# Reading a nanobody interface with coactosin-like protein

The starting design is a 125-residue nanobody that rests against a helix and a strand of coactosin-like protein, mainly through its CDR3 loop.

Target sequence: MATKIDKEACRAAYNLVRDDGSAVIWVTFKYDGSTIVPGEQGAEYQDFIQECTDDVRLFAFVRFTTGDAMSKRSKFALITWIGENVSGLQRAKTGTDKTLVKEVVQVPSASADDETCDAESPSLFRAHL

Starting nanobody: EVQLLESGGGLVQPGGSLRLSCAASGRAPSISMMGWFRQAPGKGREFVATIRTSDGSTYYGDSVKGRFTISRDNSKNTAYLQMNSLRAEDTAVYYCAAQYAYTKGYRDPLMYAYWGQGTQVTVSS

Backbone model:
């Protein structure tokens, strides 16, 4: 049962988050059967945290704005969320499927920030903001 | 890549009707939100209507609710905006917009990745 990814749709969703002029600061990539597709997107970090429940697995691309009012900068993270109730088989599969998402999320190597979050608490992202 | 092409704009008298079409080429089955915005001279871009393709849910701007109806023909990858009871204040360039991901922020034009070129609607006696 090979996992596939809708590269065109996922890349478009990624590009919107990557665009500093867009209001979109996060997008999830979710399983639709054996295919990874775009899920939800938003402009509010709290709405992303609500997607990260104990019984889901997803990937997310998130933009963080840092700096002061005169010199704002964007940083990006690719997040793998695996809920506490996700089976061991699905957990292992999600880890290997991350490679497919990395083909879509193309961050320059000098500025790449690739964190894997295994059942990670949403509070870690709140502290970062 | 999705490309959007609007049609159906024109000149109409107050109280009249028009039907706008937006044909999506490429990955139309993957589109999650498809809708319309409008921009009158000297004004910002105003949300008109959008449809969520997964369940057919429709959403309308307050100024058009009850007069406009959005629908979609999945077999033709086309969205329609039926505009009834047109008024002078409906005069604007109407833009089709689309996005692959779902969003609660569907009223914000910055939440949409793809845009058509626009079609002029003029309501004048």
């Amino acid at each position: 049962m090979a996992t596939k990814i809708d590269k065109e749709a996922c890349r478009a969703a990624y590009n919107l988050v990557r665009d500093d002029g867009s209001a979109v600061i996060w997008v999830t990539f979710k399983y639709d059967g054996s295919t990874i597709v775009p899920g939800e997107q938003g402009a509010e970090y709290q709405d992303f945290i609500q997607e990260c429940t104990d019984d889901v697995r997803l990937f997310a691309f998130v933009r963080f704005t840092t700096g002061d009012a005169m010199s704002k900068r964007s940083k990006f993270a690719l997040i793998t969320w695996i809920g506490e109730n996700v089976s061991g088989l699905q957990r292992a599969k999600t880890g290997t499927d991350k490679t497919l998402v990395k083909e879509v999320v193309q961050v320059p190597s000098a500025s790449a920030d690739d964190e894997t979050c295994d059942a990670e608490s949403p509070s870690l992202f709140r502290a970062h903001l | 890549e999705v490309q959007l092409l609007e049609s159906g704009g024109g000149l109409v008298q107050p109280g009249g009707s028009l039907r706008l079409s937006c044909a999506a080429s490429g990955r139309a089955p993957s589109i999650s939100m498809m809708g319309w915005f409008r921009q009158a001279p000297g004004k910002g871009r105003e949300f008109v209507a959008t449809i969520r393709t997964s369940d057919g849910s429709t959403y309308y701007g307050d100024s058009v609710k009850g007069r406009f109806t959005i629908s979609r023909d999945n077999s033709k990858n086309t969205a329609y905006l039926q505009m009834n009871s047109l008024r002078a204040e409906d005069t604007a360039v109407y833009y089709c917009a689309a996005q692959y991901a779902y969003t609660k922020g569907y009223r914000d034009p910055l939440m949409y990745a793809y845009w058509g070129q626009g079609t002029q609607v003029t309501v004048s006696s």

Numbering is sequential along each chain and follows no antibody scheme. Every structure and outcome here is computed, and none comes from an experiment.

The binder's Tyr102 forms backbone-to-backbone hydrogen bonds with the target's Gly39 and Gln41, while binder residues Gln99, Ala101 and Thr103 gather around Gln41. On one side, the binder's Tyr100 lies against target Ala9, Ala12 and Pro38. On the other, its Met111 covers target Ala23, Val24, Gly42 and Ala43.

Polar contacts add to these: binder Arg27 forms salt bridges with target Asp6 and Glu8, binder Ser30 hydrogen-bonds to Asp6, and binder Arg52 pairs with target Glu40.

All mutations are in the nanobody. Each mutant is made from, and compared with, the best design so far, called the working design.

## 1. Thr103Leu and Ala113Met

What happens when two CDR3 positions take larger hydrophobic side chains?

Prediction: The modelled interaction gets much weaker. Thr103 originally packs against the target's Gln41, and Ala113 only grazes target Leu16. The mutant has no reliable pose, so its contacts cannot be read. Added bulk or the loss of threonine's hydroxyl may be responsible, but neither mutation is tested alone.

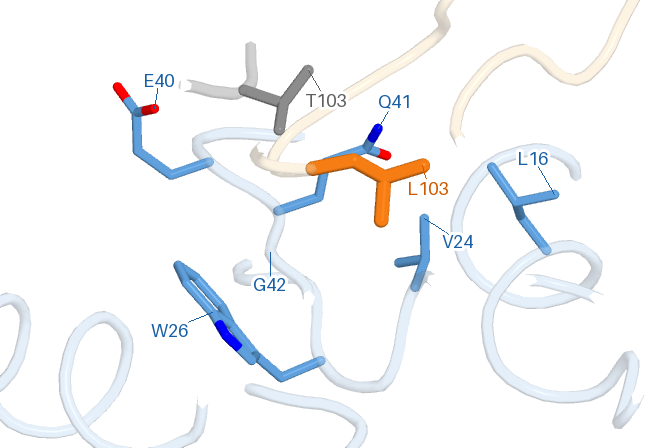
Thr103Leu overlaid on the earlier pose, with the old side chain gray, the new one orange and target residues, including Glu40 and Gln41, blue. Each close-up shows one of several predicted models, with close polar atoms joined by dashes; the discussion ignores those that don't recur across predictions.

## 2. Tyr100Arg

Can arginine stand in for this CDR3 tyrosine?

Prediction: This one mutation greatly weakens the modelled interaction, leaving the binder's position uncertain. Tyrosine lays its ring across the target's Ala9, Ala12 and Pro38. A flexible, charged side chain is probably a poor match for that nonpolar patch.

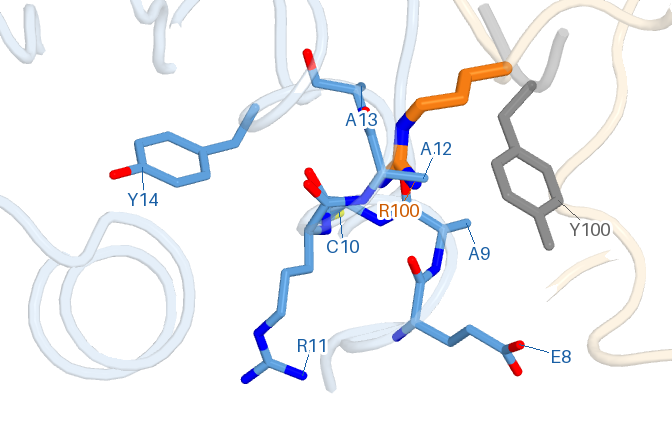
Tyr100Arg overlaid on the earlier pose, near target Glu8, Ala9 and Ala12.

## 3. Tyr112Arg

How does the same exchange fare further along CDR3?

Prediction: The modelled interaction is far weaker, with no dependable pose. Tyr112 has no steady contact with the target, so contacts do not explain this. Its ring may help hold CDR3 in shape.

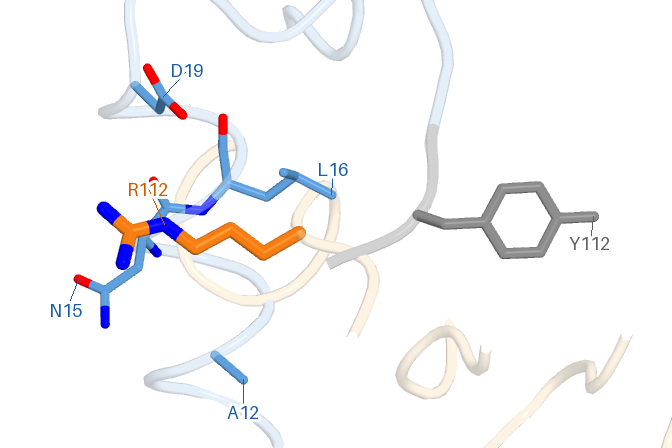
Tyr112Arg overlaid on the earlier pose, near target Asn15, Leu16 and Asp19.

## 4. Ala101Asn and Met111Tyr

What do an amide and an aromatic ring bring to CDR3?

Prediction: They make the modelled interaction much weaker. In the working design, Ala101 sits against target Gln41, and Met111 fits over Ala23, Val24, Gly42 and Ala43. The mutant cannot be placed with confidence. Either larger side chain could crowd the strand.

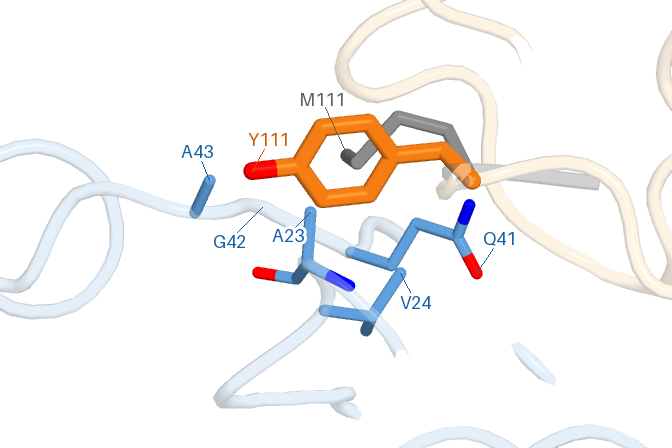
Met111Tyr overlaid on the earlier pose, near target Ala23, Val24 and Gly42.

## 5. Tyr100Trp and Leu110Asn

How does a larger ring combine with a small polar residue in CDR3?

Prediction: The modelled interaction weakens sharply, and no trustworthy pose emerges. Tryptophan keeps position 100 aromatic but may not fit tyrosine's place on target Ala9, Ala12 and Pro38. Asparagine replaces a leucine that rests on target Ala23. Their effects cannot be separated.

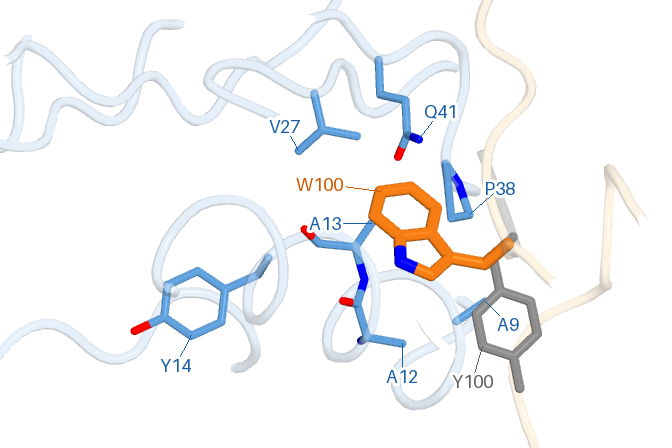
Tyr100Trp overlaid on the earlier pose, near target Ala9, Ala12 and Pro38.

## 6. Tyr100Met and Thr103Trp

What if CDR3 gives up a ring at one position and gains one at another?

Prediction: The result is a far weaker modelled interaction, without a credible pose. Methionine lacks the flat face that Tyr100 offers the target's nonpolar patch, and tryptophan is much bulkier than the threonine beside target Gln41. Either could spoil the fit.

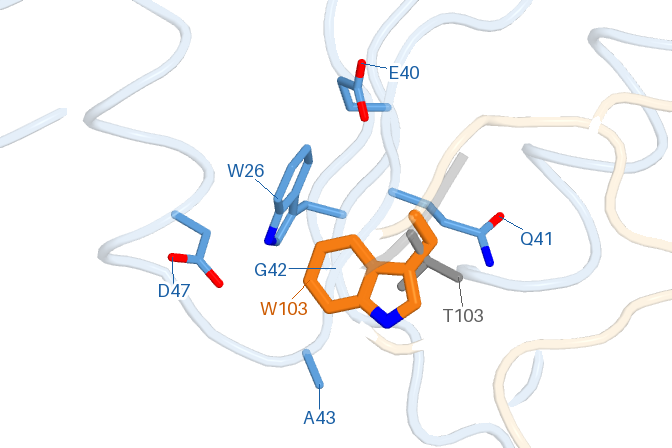
Thr103Trp near target Trp26, Glu40 and Gln41.

## 7. Pro29Asp

Does exchanging a CDR1 proline for aspartate matter?

Prediction: The modelled interaction gets stronger, and this mutant becomes the working design. Neither residue touches the target steadily, so the contacts offer no explanation. Proline restricts the backbone, and removing it may let the loop carrying Arg27 and Ser30 settle more comfortably.

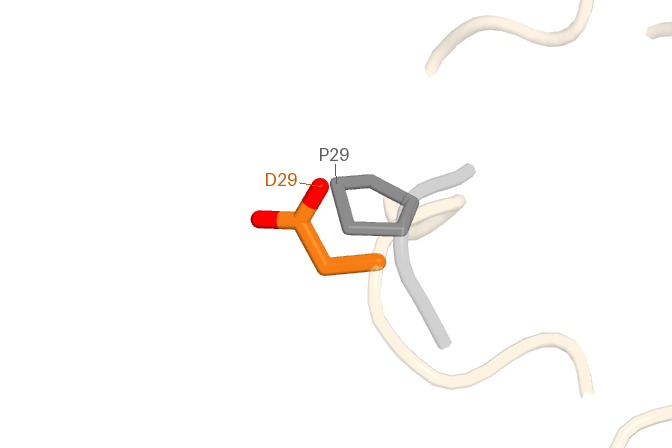
Pro29Asp, with no target residue near enough to draw.

## 8. Ser54Gly and Ala101Gly

What follows from placing glycines in CDR2 and CDR3?

Prediction: The modelled interaction becomes much weaker, and the pose is unresolved. Ser54 has no lasting target contact, whereas Ala101 in the working design touches target Glu40 and Gln41. Glycine removes that methyl group and loosens the backbone, a plausible cause, although Ser54Gly may contribute.

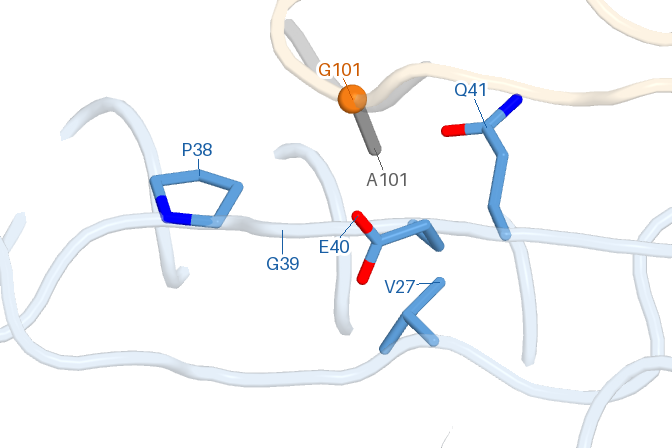
Ala101Gly near target Gly39, Glu40 and Gln41.

## 9. Ser30Asn

Can one small polar residue replace another in CDR1?

Prediction: With asparagine, the modelled interaction is weaker. Both residues hydrogen-bond to the target's Asp6, so the contacts leave the difference unexplained. Serine may simply reach that partner with better geometry.

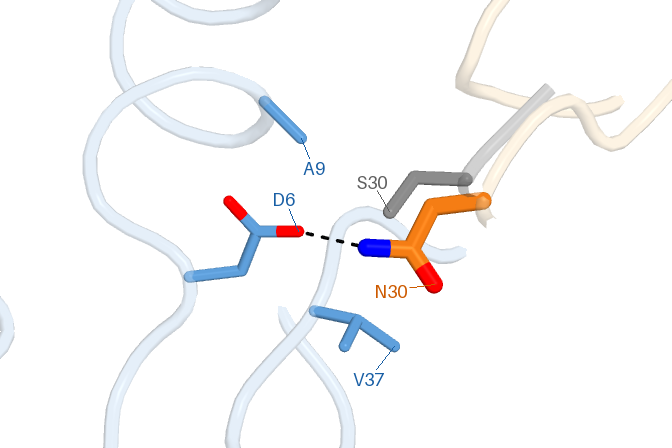
Ser30Asn near target Asp6, Ala9 and Val37.

## 10. Tyr102Gln and Tyr114Ser

How does CDR3 respond when two tyrosines become smaller polar residues?

Prediction: The modelled interaction weakens. Gln102 keeps the backbone bonds to target Gly39 and Gln41 but loses the packing on Glu40, while Ser114 gives up a faint touch on target Ala12.

Elsewhere, the salt bridges from binder Arg27 to Glu8 and from Arg52 to Glu40 disappear, as does Gln99's packing on Gln41. Backbone pairing alone does not seem to preserve the wider interface.

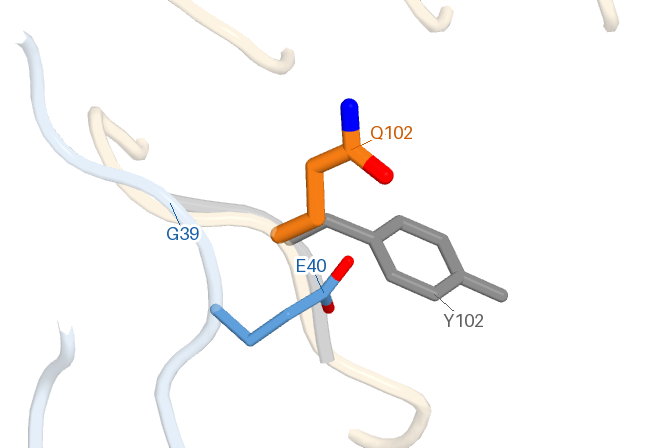
Tyr102Gln beside target Gly39 and Glu40.

## 11. Met33Tyr

What does an aromatic ring do at this CDR1 position?

Prediction: It makes the modelled interaction weaker. Met33 just brushes target Gln41, and tyrosine makes no steady contact. Binder Gln99 gains a hydrogen bond to Gln41, Lys104 a salt bridge to Asp47, and Tyr114 packing on Ala12. However, binder Ser30 loses its bond to Asp6, and Arg52 and Ala101 lose their contacts with Glu40. The ring may shift neighbouring loops into a poorer overall fit.

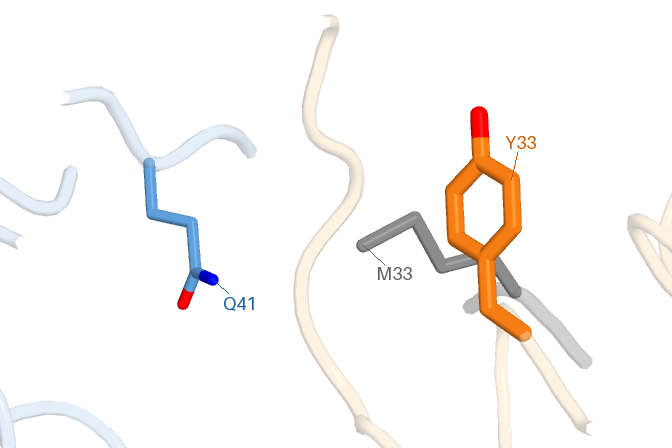
Met33Tyr near target Gln41.

## 12. Ser32Asp and Leu110Ile

How does an acid in CDR1 combine with a leucine isomer in CDR3?

Prediction: The modelled interaction is much weaker, with no convincing pose. Ser32 lightly touches target Gly39, so aspartate could bring negative charge near the neighbouring Glu40. Isoleucine alters the branching of the side chain that rests on target Ala23. The cause could be either.

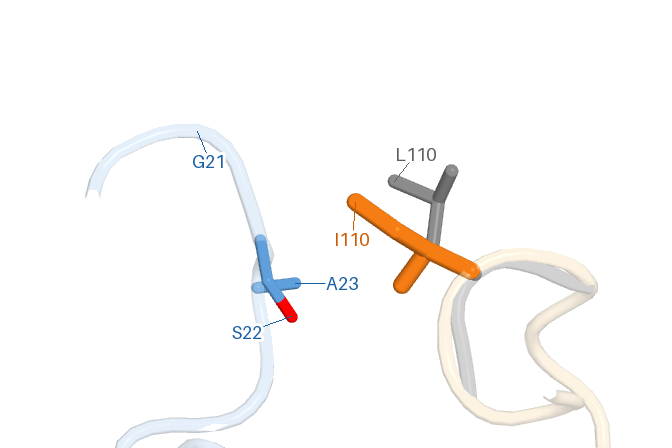
Leu110Ile overlaid on the earlier pose, near target Gly21, Ser22 and Ala23.

## 13. Tyr102Thr and Leu110Glu

What happens when CDR3 trades a ring for threonine and a leucine for an acid?

Prediction: The modelled interaction strengthens, and both mutations join the working design. Thr102 retains the backbone pairing with target Gly39 and Gln41. In place of tyrosine's packing, it adds hydrogen bonds to Glu40 and to the backbone of Gly39. Glu110 still rests on target Ala23, so that contact does not require leucine.

Binder Thr103 gains a backbone hydrogen bond to Glu40, while Arg52 loses its salt bridge there. A short hydroxyl side chain appears to suit the strand's polar edge, though neither mutation can claim the gain alone.

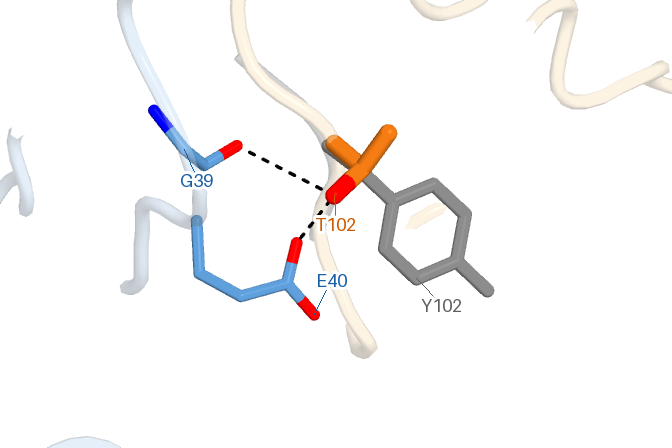
Tyr102Thr beside target Gly39 and Glu40.

## 14. Tyr100Leu and Met111Glu

Can leucine and glutamate fill these two CDR3 positions?

Prediction: The modelled interaction falls off steeply, and the binder has no assured placement. Leucine removes the ring lying on target Ala9 and Ala12. Glutamate puts charge where methionine covers target Ala23 and Val24. Both could undermine nonpolar packing.

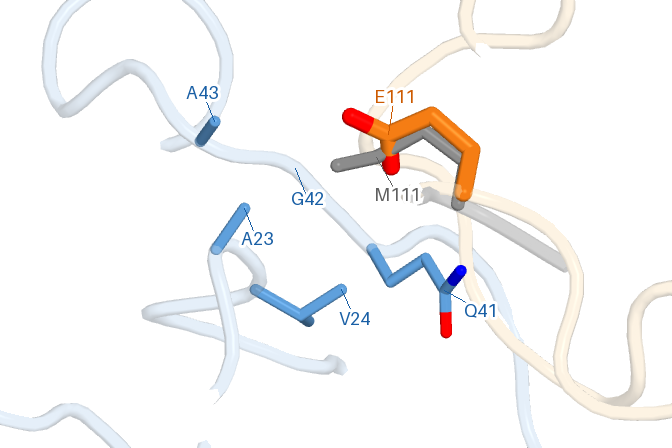
Met111Glu overlaid on the earlier pose, near target Ala23, Val24 and Gln41.

## 15. Gly105Asp

What does an acidic side chain do in place of this CDR3 glycine?

Prediction: The modelled interaction stays about the same, and the mutation is not kept. Glycine makes no steady contact, while aspartate lies near the target's like-charged Asp47. Exposure to water may soften the repulsion.

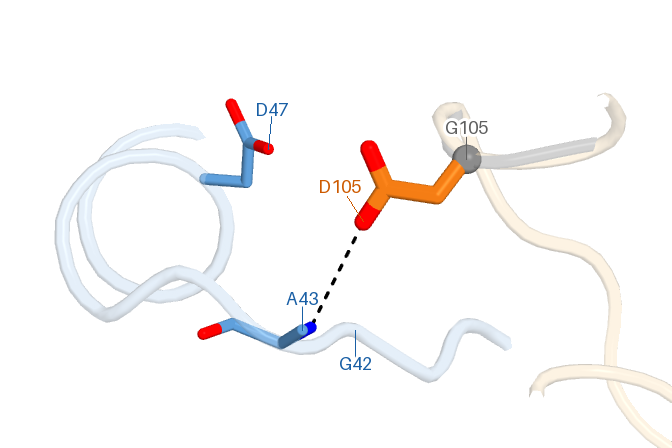
Gly105Asp near target Gly42, Ala43 and Asp47.

## 16. Thr102Asp and Met111Leu

How do two replacements of roughly similar size fare in CDR3?

Prediction: Together they leave the modelled interaction far weaker. Leu111 preserves methionine's packing on target Ala23 and Val24 and its backbone bond to Gln41. Asp102 keeps the backbone pairing but loses threonine's extra hydrogen bonds and presses a negative charge against target Glu40.

Binder Ser30 lets go of Asp6, Thr103 trades its bonds to Glu40 and the Gln41 backbone for another to Gln41, and Lys104 comes to rest on target Trp26 and Glu40. Repulsion at position 102 is a likely cause, but leucine is not cleared.

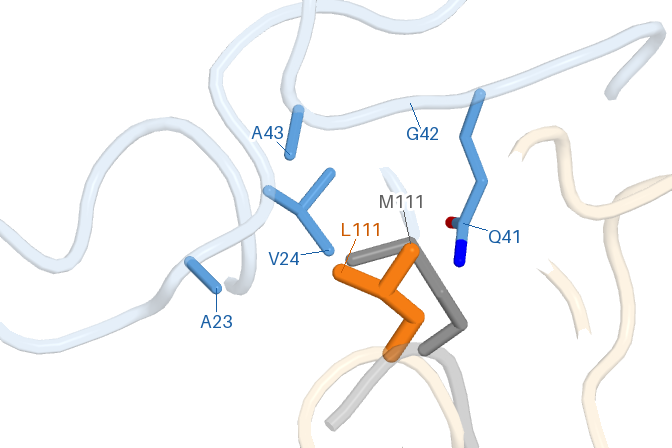
Met111Leu near target Ala23, Val24 and Gln41.

## 17. Lys104Asp and Met111Ala

What comes of reversing a charge and shortening a side chain in CDR3?

Prediction: A much weaker modelled interaction results, and the pose is in doubt. Lys104 hydrogen-bonds to target Gln50 in the working design, and aspartate would face an acidic neighbourhood there. Alanine removes most of the side chain covering target Ala23 and Val24. Both may be costly.

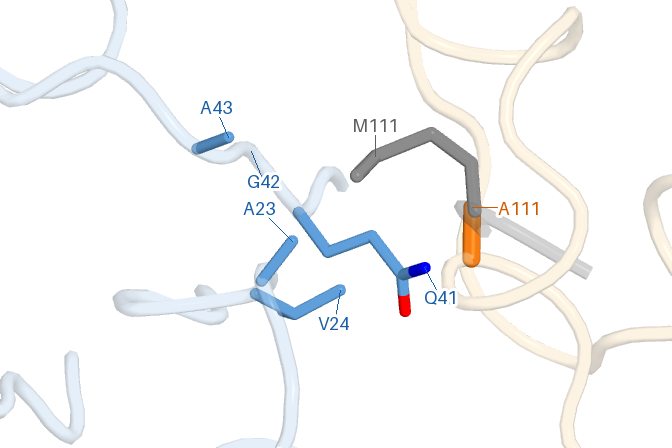
Met111Ala overlaid on the earlier pose, near target Ala23, Val24 and Gly42.

## 18. Met33Leu and Gln99Val

What do branched hydrophobic residues do at these CDR1 and CDR3 positions?

Prediction: The modelled interaction gets stronger, and both mutations are kept. Position 33 has no steady target contact before or after, and Val99 only skims the target's Gln41, where glutamine packed.

Binder Lys104 gains a salt bridge to Glu40. Thr102 now packs on Glu40 instead of making its extra hydrogen bonds, and Thr103 loses its backbone bond to that residue. The gain may come indirectly from how the loops sit, and it belongs to the pair.

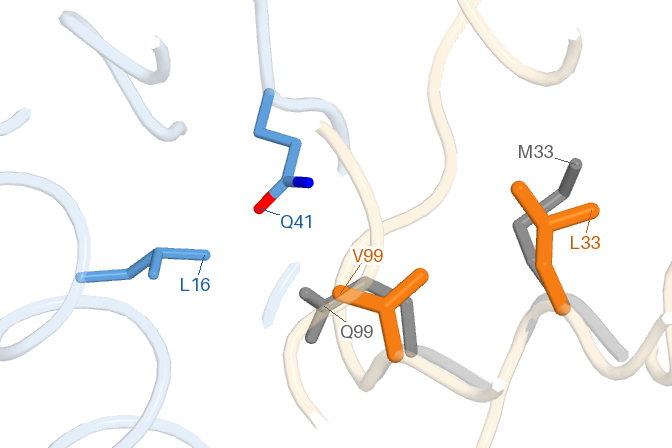
Gln99Val and Met33Leu, with target Leu16 and Gln41.

## What this target wants from a binder

Mutant 18 is the best design overall, carrying Pro29Asp, Met33Leu, Gln99Val, Tyr102Thr and Leu110Glu. Its modelled interaction is much stronger than the starting design's, and its pose is predicted with confidence.

Final nanobody: EVQLLESGGGLVQPGGSLRLSCAASGRADSISLMGWFRQAPGKGREFVATIRTSDGSTYYGDSVKGRFTISRDNSKNTAYLQMNSLRAEDTAVYYCAAVYATTKGYRDPEMYAYWGQGTQVTVSS

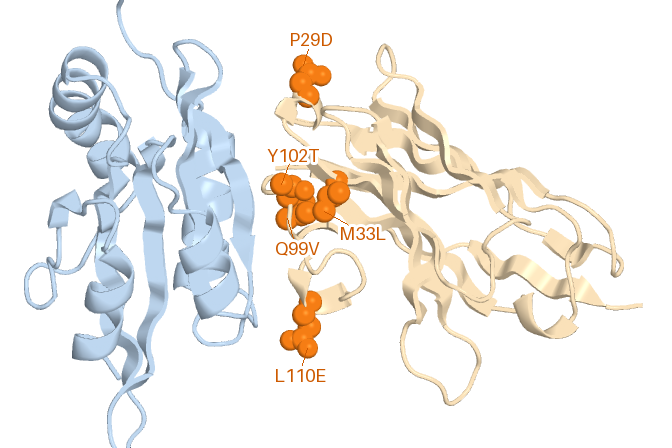
The final complex, with the target pale blue, the binder pale orange and side chains that differ from the start as orange spheres.

The predictions favor a CDR3 that pairs its backbone with target Gly39 and Gln41, using compact side chains: Ala101, Thr102 and Thr103. They favor nonpolar packing on both sides, with binder Tyr100 on Ala9, Ala12 and Pro38, and Met111 on Ala23, Val24 and Gly42. Every mutant that replaces either residue fares far worse, although only Tyr100Arg is tested alone.

The target's acidic residues are best met by positive charges and hydrogen-bond donors. In the final model, binder Arg27 pairs with Asp6 and Glu8, Ser30 bonds to Asp6, and Lys104 bridges to Glu40 and Glu51. Acids fit at binder positions 29 and 110 and make little difference at 105.

The predictions argue against arginine at binder positions 100 and 112, asparagine at 30 and tyrosine at 33. On the less certain evidence of paired mutations, they also discourage bulk at 101 and 103, glycine at 101, and acids at 32, 102, 104 and 111.